Scientist: The target is pyridoxamine 5'-phosphate oxidase from Geodermatophilaceae: MPTTDPDRRHEALVREDCLRLLATTAIGRLAYTQAALPVVRPVSFSLDGDEVLIPATPGSPLLGAVRGSVVAFEADAYDAIARTGWTVTVIGPSRVLGGLPRPDLCLIAVHQGLVRGWRTCAPPLG

The starting nanobody, numbered sequentially along its chain, is: QVQLVESGGSLVQPGGSLRLSCAASGRSISNYNMGWFRQAPGKEREFVAAIRFVNGETNYADSAKGRFTLSRDNTKNTVYLQMNSLKPDDTAVYYCAAQYKFWTDWGPEYFDYWGQGTQVTVSS

A model of the two together, with the target as the first chain:
């Protein structure tokens, strides 16, 4: 369920629309487990093929927590006045990529295995 | 993933103008920072101009400032380079390029996708 606002409709998005909406945003949230606790972290990202790419610093504790694990990535846009918007969640296995042109950077790659999204709309006039 | 196709390269006289276009397909350009590079014979490929995904901020090489204007049209999935007051040393193959939106450097090694190039020749 994307929101609990009783005055709004929620419509499921097909995978293609989810990915198109993700392409319009710069910041998302990576959700993962660290020491048996849920953690949510804001992250920069880009889409590439069937992956979400997230830049990270080598040596970051984040890398150990996500390497080889299934994680969730979420992004959204919400108009607080209209109370409308969308959310997209990507769930999939993650891996860590090195060999970038910058030695001070690596990438977390989250496979776009499960992609779900919802649009929050004003009710039809009636 | 994203494919980039440049067009608009031509022979022009000094002082003339050209508008280059870069049509993107496969992915929306709104997911990338977009840039233009050029390469003259016997020289390294050099940065000309770029536009950021986040806020549309543009950056220009010193050689381009005041003469070139980069813009984008997300509805046509296209970026443009308006080149005015052209000089013979603007003669080059011009390349459109795209980089992931989290990159902050305009070096060519940070651009992930490239077009085939379009020739611009400025000569009498």
């Amino acid at each position: 369920m994307p929101t609990t606002d009783p005055d709004r409709r929620h419509e499921a998005l097909v995978r293609e629309d989810c990915l198109r909406l993700l392409a319009t945003t710069a910041i998302g949230r990576l959700a993962y487990t660290q020491a048996a606790l849920p953690v949510v972290r804001p992250v920069s990202f880009s889409l590439d093929g069937d992956e979400v790419l997230i830049p990270a610093t080598p040596g970051s504790p984040l890398l150990g927590a996500v390497r080889g694990s299934v994680v969730a990535f979420e992004a959204d846009a919400y108009d607080a006045i209209a109370r409308t918007g969308w959310t997209v969640t990507v769930i999939g296995p993650s891996r860590v990529l090195g060999g970038l042109p910058r030695p001070d950077l690596c990438l977390i790659a989250v496979h776009q295995g499960l992609v779900r999204g919802w649009r929050t709309c004003a009710p039809p006039l009636g | 993933q994203v494919q980039l196709v440049e067009s608009g390269g031509s022979l022009v006289q000094p002082g003339g103008s050209l508008r280059l276009s870069c049509a993107a397909s496969g992915r929306s350009i709104s997911n990338y920072n977009m840039g233009w590079f050029r390469q003259a014979p016997g020289k390294e490929r050099e940065f000309v101009a770029a536009i950021r995904f986040v806020n549309g901020e543009t950056n220009y090489a010193d050689s381009a400032k005041g003469r070139f204007t980069l813009s984008r049209d997300n509805t046509k999935n296209t970026v443009y380079l308006q080149m005015n007051s052209l000089k013979p040393d603007d003669t080059a193959v011009y390349y459109c390029a795209a980089q992931y939106k989290f990159w902050t450097d305009w070096g060519p090694e940070y651009f992930d996708y490239w077009g085939q190039g379009t020739q611009v020749t400025v000569s009498s």

Every structure and binding outcome here comes from computation rather than experiment.

How would you classify the effect of G56D on binding: increased, decreased or unchanged?

Colleague: Greatly increased in the prediction, so it becomes the incumbent. Neither glycine nor aspartate at this CDR2 position holds a target contact. Elsewhere, binder N31 gains a backbone hydrogen bond to target S46 and packing against L47, and binder Y32 gains a hydrogen bond to target D48, while binder F53 leaves target T24. Any benefit seems indirect.

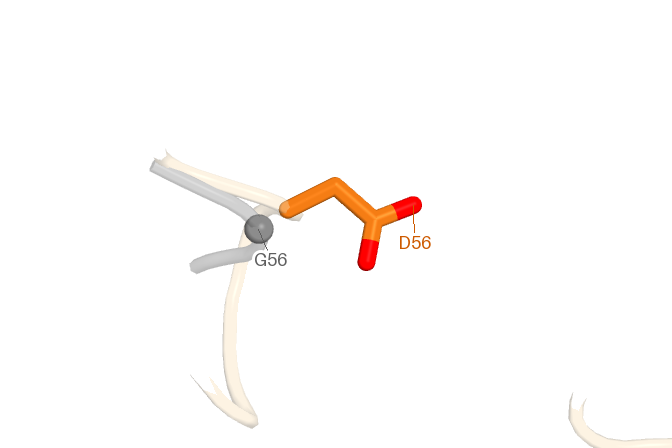
G56D, with the old binder overlaid on the new pose, the old residue gray and the new orange; target residues, blue in close-ups, are too distant to appear. Dashes in these pictures mark polar contacts in a single prediction; a bond that most other predictions lack is treated as absent in the text.

Scientist: Does N31T/F102W lose or gain affinity relative to the incumbent?

Colleague: It loses predicted affinity. In CDR1, T31 keeps the backbone bond to target S46 but stops packing against A23 and L47. In CDR3, tryptophan meets the same largely hydrophobic target patch as phenylalanine: F45, S46, L53, P55 and L107. Binder Y32 and K101 also lose hydrogen bonds, though neither change can be blamed alone.

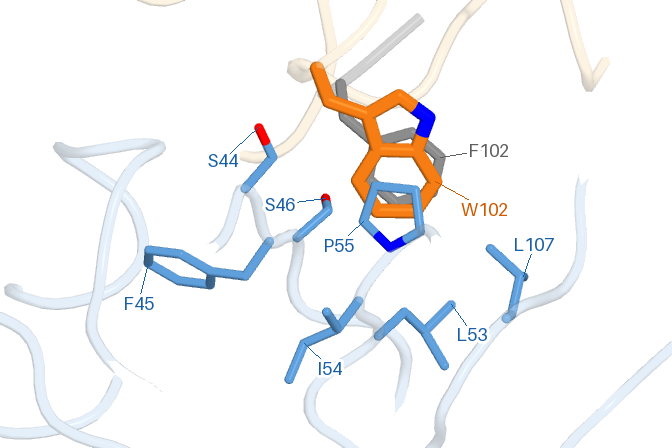
F102W among target residues including F45, S46, L53, P55 and L107.

Scientist: Would S30T bind any differently from the incumbent?

Colleague: Yes, more weakly, by prediction. Either side chain at this CDR1 position only grazes target A23. Binder E109 and Y113 lose packing against target P101 and D48, respectively, but the local contacts don't explain why.

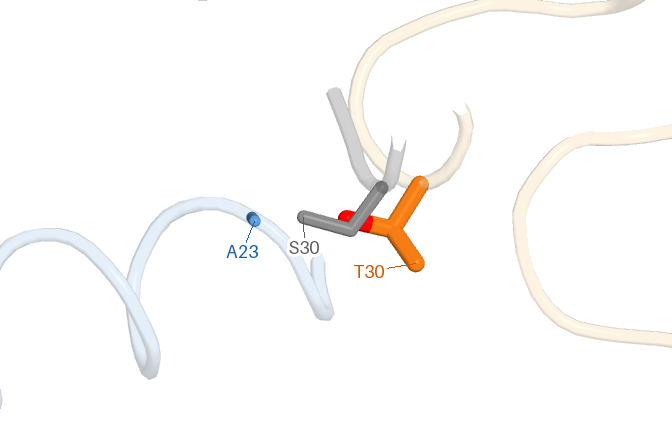
S30T beside target A23.

Scientist: Explain whether S28T/Y32F/N55D/Y100K gains or loses affinity.

Colleague: It is predicted to lose a great deal. Binder F32 lacks the hydroxyl that bonded to target D48. In CDR3, K100 rests against target S46 and L53 but gives up tyrosine's bond to D48, despite its complementary charge. Binder T28 only brushes target A23, and binder D55 makes no lasting contact, so the lost D48 bonds are plausible culprits.

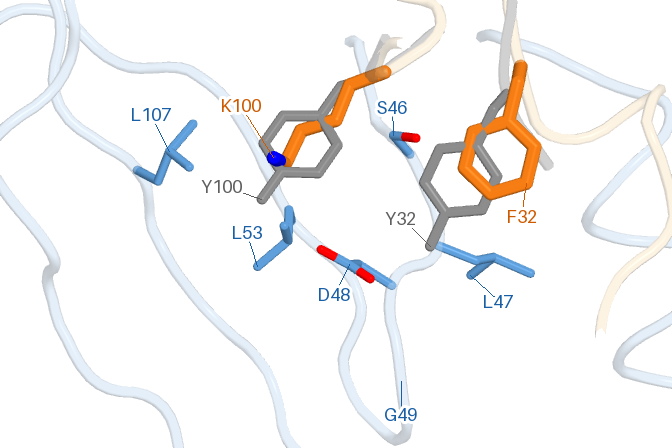
Y100K and Y32F with target residues including S46, D48 and L53.

Scientist: Does S30L/N31H/Y100V/K101Y do anything to binding at all?

Colleague: Yes, it sharply weakens modelled binding. The candidate cannot be placed reliably, so its contacts are unknown. In the incumbent, binder Y100 bonds to target D48, and binder K101 to the backbone of target L22 and T25. Valine cannot make that side-chain bond, and tyrosine may substitute poorly for lysine's slender, charged tip.

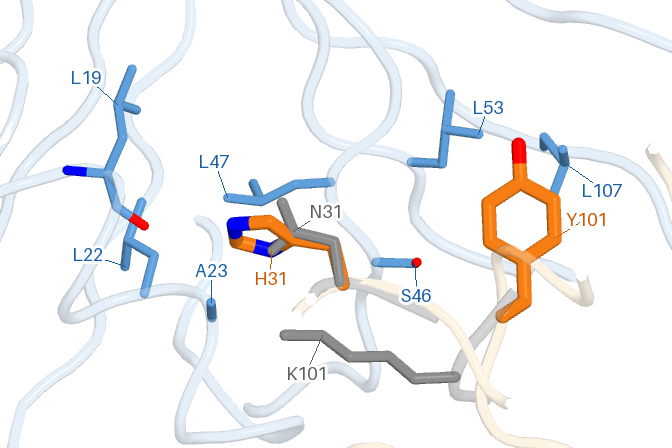
K101Y and N31H overlaid on the earlier design's pose, with target residues including L22, A23, S46 and L47.

Scientist: Claim: S30D is a better binder than the incumbent. Agree or disagree?

Colleague: Disagree; it is expected to bind worse. Aspartate, like serine, scarcely reaches target A23. Binder Y110 gains a hydrogen bond to target R102, but binder N31 loses its bond to target S46, and binder E109 leaves target P101. The cause isn't evident at position 30 itself.

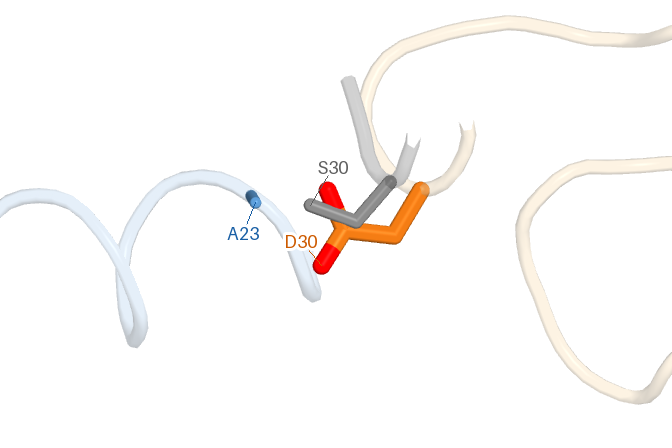
S30D beside target A23.

Scientist: Is binding increased, decreased or unchanged with R27K/N31T?

Colleague: Greatly decreased, as computed. In CDR1, R27 forms a salt bridge with target D48 and lies against G49, whereas lysine hardly reaches either. Binder T31 keeps only a glancing contact with target S46. Positive charge alone may not replace arginine's reach and broad tip, although the two changes aren't separated.

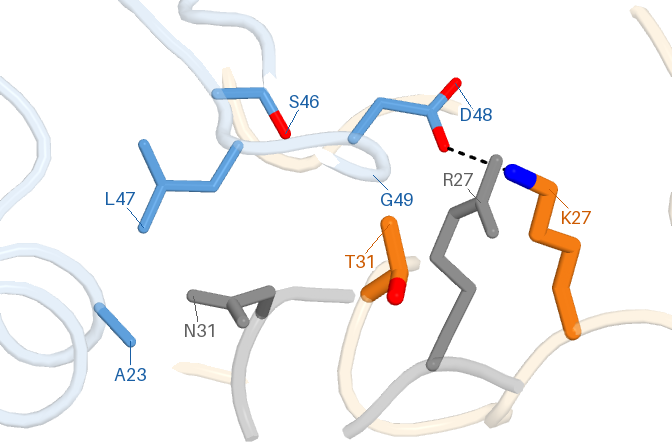
N31T and R27K with target A23, S46, L47, D48 and G49.

Scientist: Tell me whether Y100K alone loses or gains affinity.

Colleague: It loses affinity in the model. Lysine lies against target S46 and L53, without tyrosine's hydrogen bond and packing at D48. Binder R27 also loses its salt bridge to that aspartate, and binder N31 its contacts with target S46 and L47. A well-placed hydrogen bond seems worth more here than added charge.

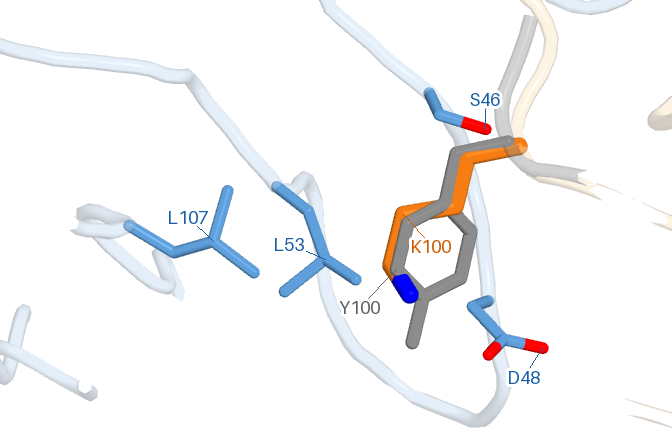
Y100K with target S46, D48, L53 and L107.

Scientist: Would S30T/F53T/N55G/T104E bind any differently?

Colleague: Yes, it is predicted to bind more strongly, and all four changes enter the incumbent. In CDR2, F53 packed against target T25 and A26, while T53 only skims A23. Binder V54 now settles against target T24 and T25, perhaps because smaller neighbours let the loop shift. Binder T30 remains marginal, and positions 55 and 104 hold no contact before or after. No single change earns the credit.

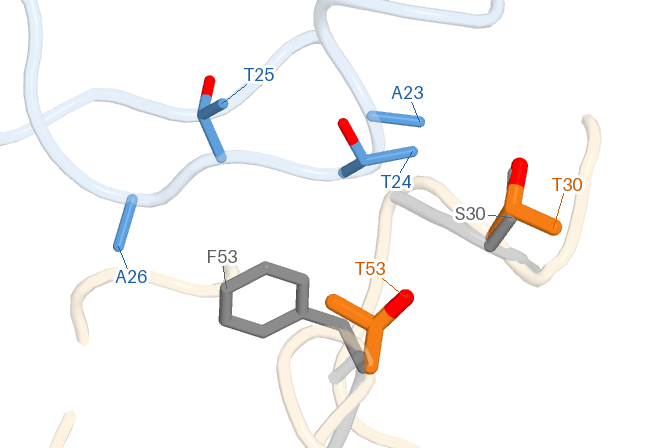
F53T and S30T with target A23, T24, T25 and A26.

Scientist: Explain whether Y100T gains or loses affinity against this incumbent.

Colleague: It suffers a large predicted loss, with no dependable pose. Tyrosine spans target S46, D48 and L53 and bonds to D48. Threonine also has a hydroxyl, but is probably too short to do that job.

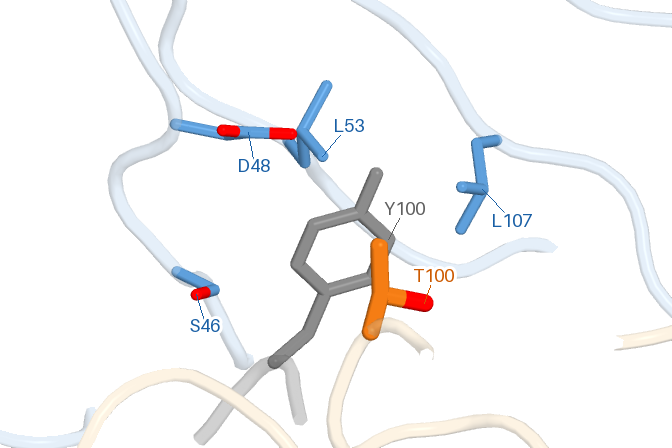
Y100T with target S46, D48, L53 and L107.

Scientist: Does R27N/Y32L/K101R/Y110F affect binding at all?

Colleague: Yes, it greatly weakens predicted binding. Binder N27 trades the salt bridge with target D48 for a bond to the L47 backbone, and binder L32 loses the hydrogen bond to that aspartate. Binder F110 keeps target R102 but drops P101. Binder R101 adds bonds to the backbone of target A23 and F45, yet loses its own backbone bond to S46. The additions apparently cannot offset the losses.

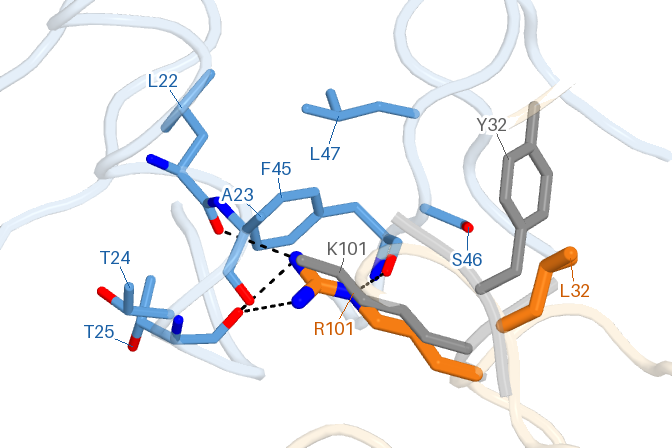
K101R and Y32L with target residues including L22, A23, T25, F45 and S46.

Scientist: Claim: Y100H/K101R/W103Y/Y113F improves on the incumbent. Agree or disagree?

Colleague: Disagree; its computed binding is far worse. Binder H100 hydrogen-bonds to target S46 instead of D48, and binder F113, lacking a hydroxyl, loses that aspartate altogether. Binder R101 makes the same trade as before. Binder Y103 keeps target L105 but swaps L100 and P101 for R102. Lost bonds to target D48 are again a likely contributor.

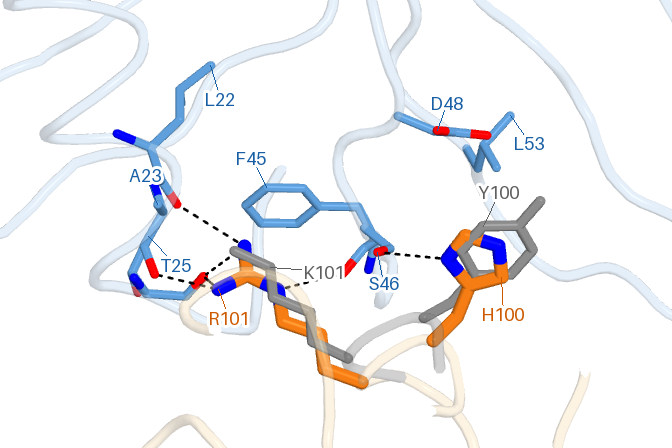
K101R and Y100H with target residues including L22, T25, F45, S46 and D48.

Scientist: Classify binding with T30R/Y100Q as increased, decreased or unchanged.

Colleague: Increased in the prediction, making this candidate the incumbent. Binder Q100 preserves tyrosine's packing against target S46, D48 and L53, and bonds to both S46 and D48, as suits an amide that can donate and accept. Binder R30 packs against target R20 and A23, where threonine made little contact, despite bringing two positive charges together. Binder D112 likewise ends up near the negative target D48. Either change could supply the gain.

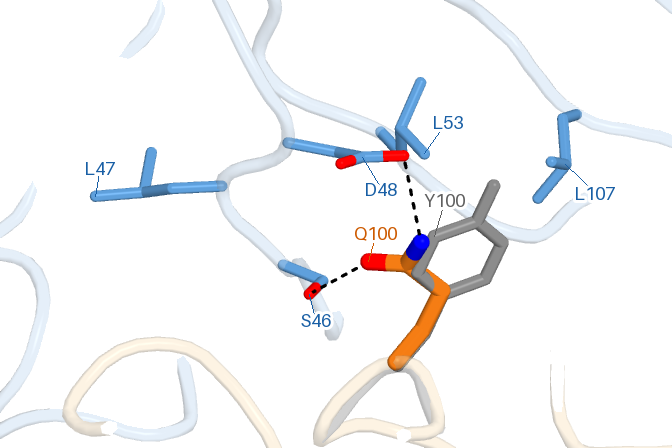
Y100Q with target S46, L47, D48, L53 and L107.

Scientist: Does R30Y lose or gain affinity?

Colleague: Neither; predicted affinity is about the same, so R30 stays. Tyrosine also lies against target R20 and A23, and removing the like-charge pairing brings no clear benefit. Reach may matter more than positive charge here.

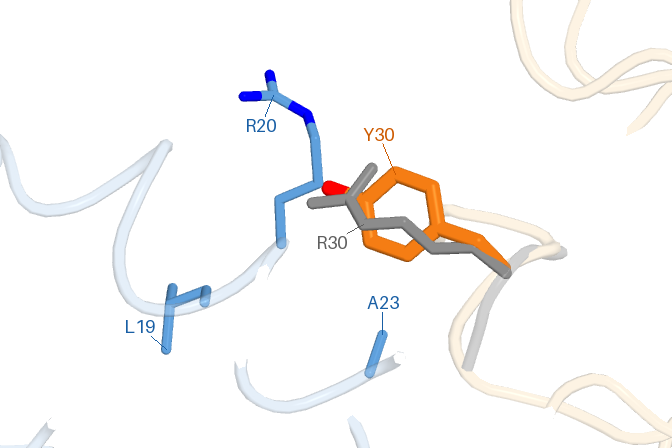
R30Y with target L19, R20 and A23.

Scientist: Would R27W/R30N bind any differently from the incumbent?

Colleague: Yes, far more weakly, as modelled. Binder W27 holds no contact, forfeiting the salt bridge to target D48 and the packing against G49. The shorter binder N30 loses target R20 and merely grazes A23. Both losses could contribute.

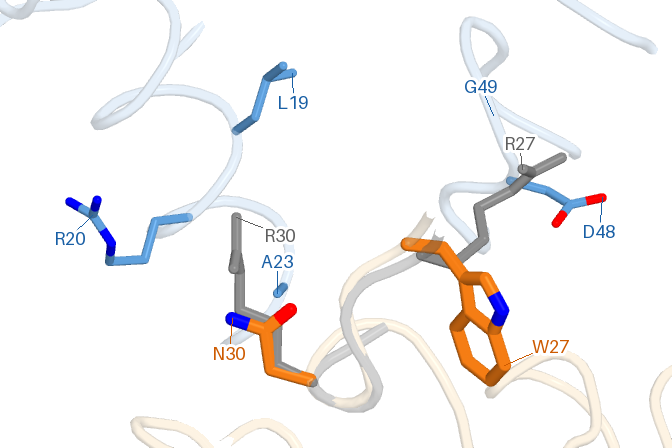
R30N and R27W with target L19, R20, A23, D48 and G49.

Scientist: Which design is best overall?

Colleague: The one carrying S30R/F53T/N55G/G56D/Y100Q/T104E, predicted to bind far better than the start: QVQLVESGGSLVQPGGSLRLSCAASGRSIRNYNMGWFRQAPGKEREFVAAIRTVGDETNYADSAKGRFTLSRDNTKNTVYLQMNSLKPDDTAVYYCAAQQKFWEDWGPEYFDYWGQGTQVTVSS

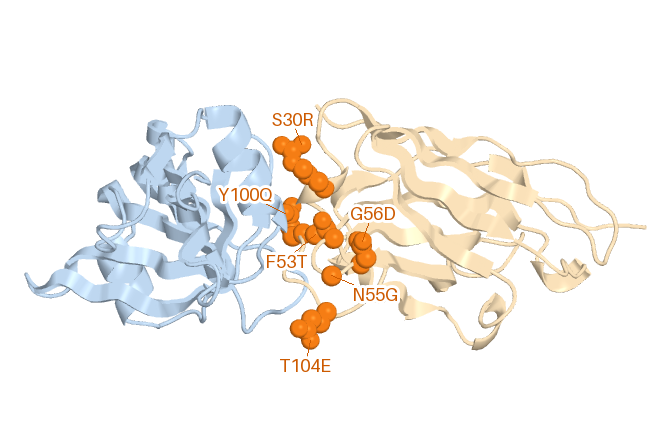
The final complex, with the target pale blue, the binder pale orange and side chains that differ from the start as orange spheres.

Scientist: What does this target want from a binder?

Colleague: The predictions favor a polar network around target D48: a salt bridge from binder R27, hydroxyls from Y32 and Y113, and a neutral hydrogen-bonding side chain at 100 that reaches it, such as glutamine or tyrosine.

The favored designs also keep binder K101 bonded to the backbone of target L22 and T25, binder F102 on the hydrophobic patch around target F45 and L53, and binder W103 and Y110 against the target loop around P101. At the helix, the best has a long side chain at binder 30 meeting target R20 and A23, and binder V54 against target T24.

The predictions disfavor lysine or threonine at binder 100 and combinations that strip bonds from target D48. Candidates replacing binder R27, N31 or K101 all fare worse, though always alongside other changes, so even conservative swaps there deserve caution.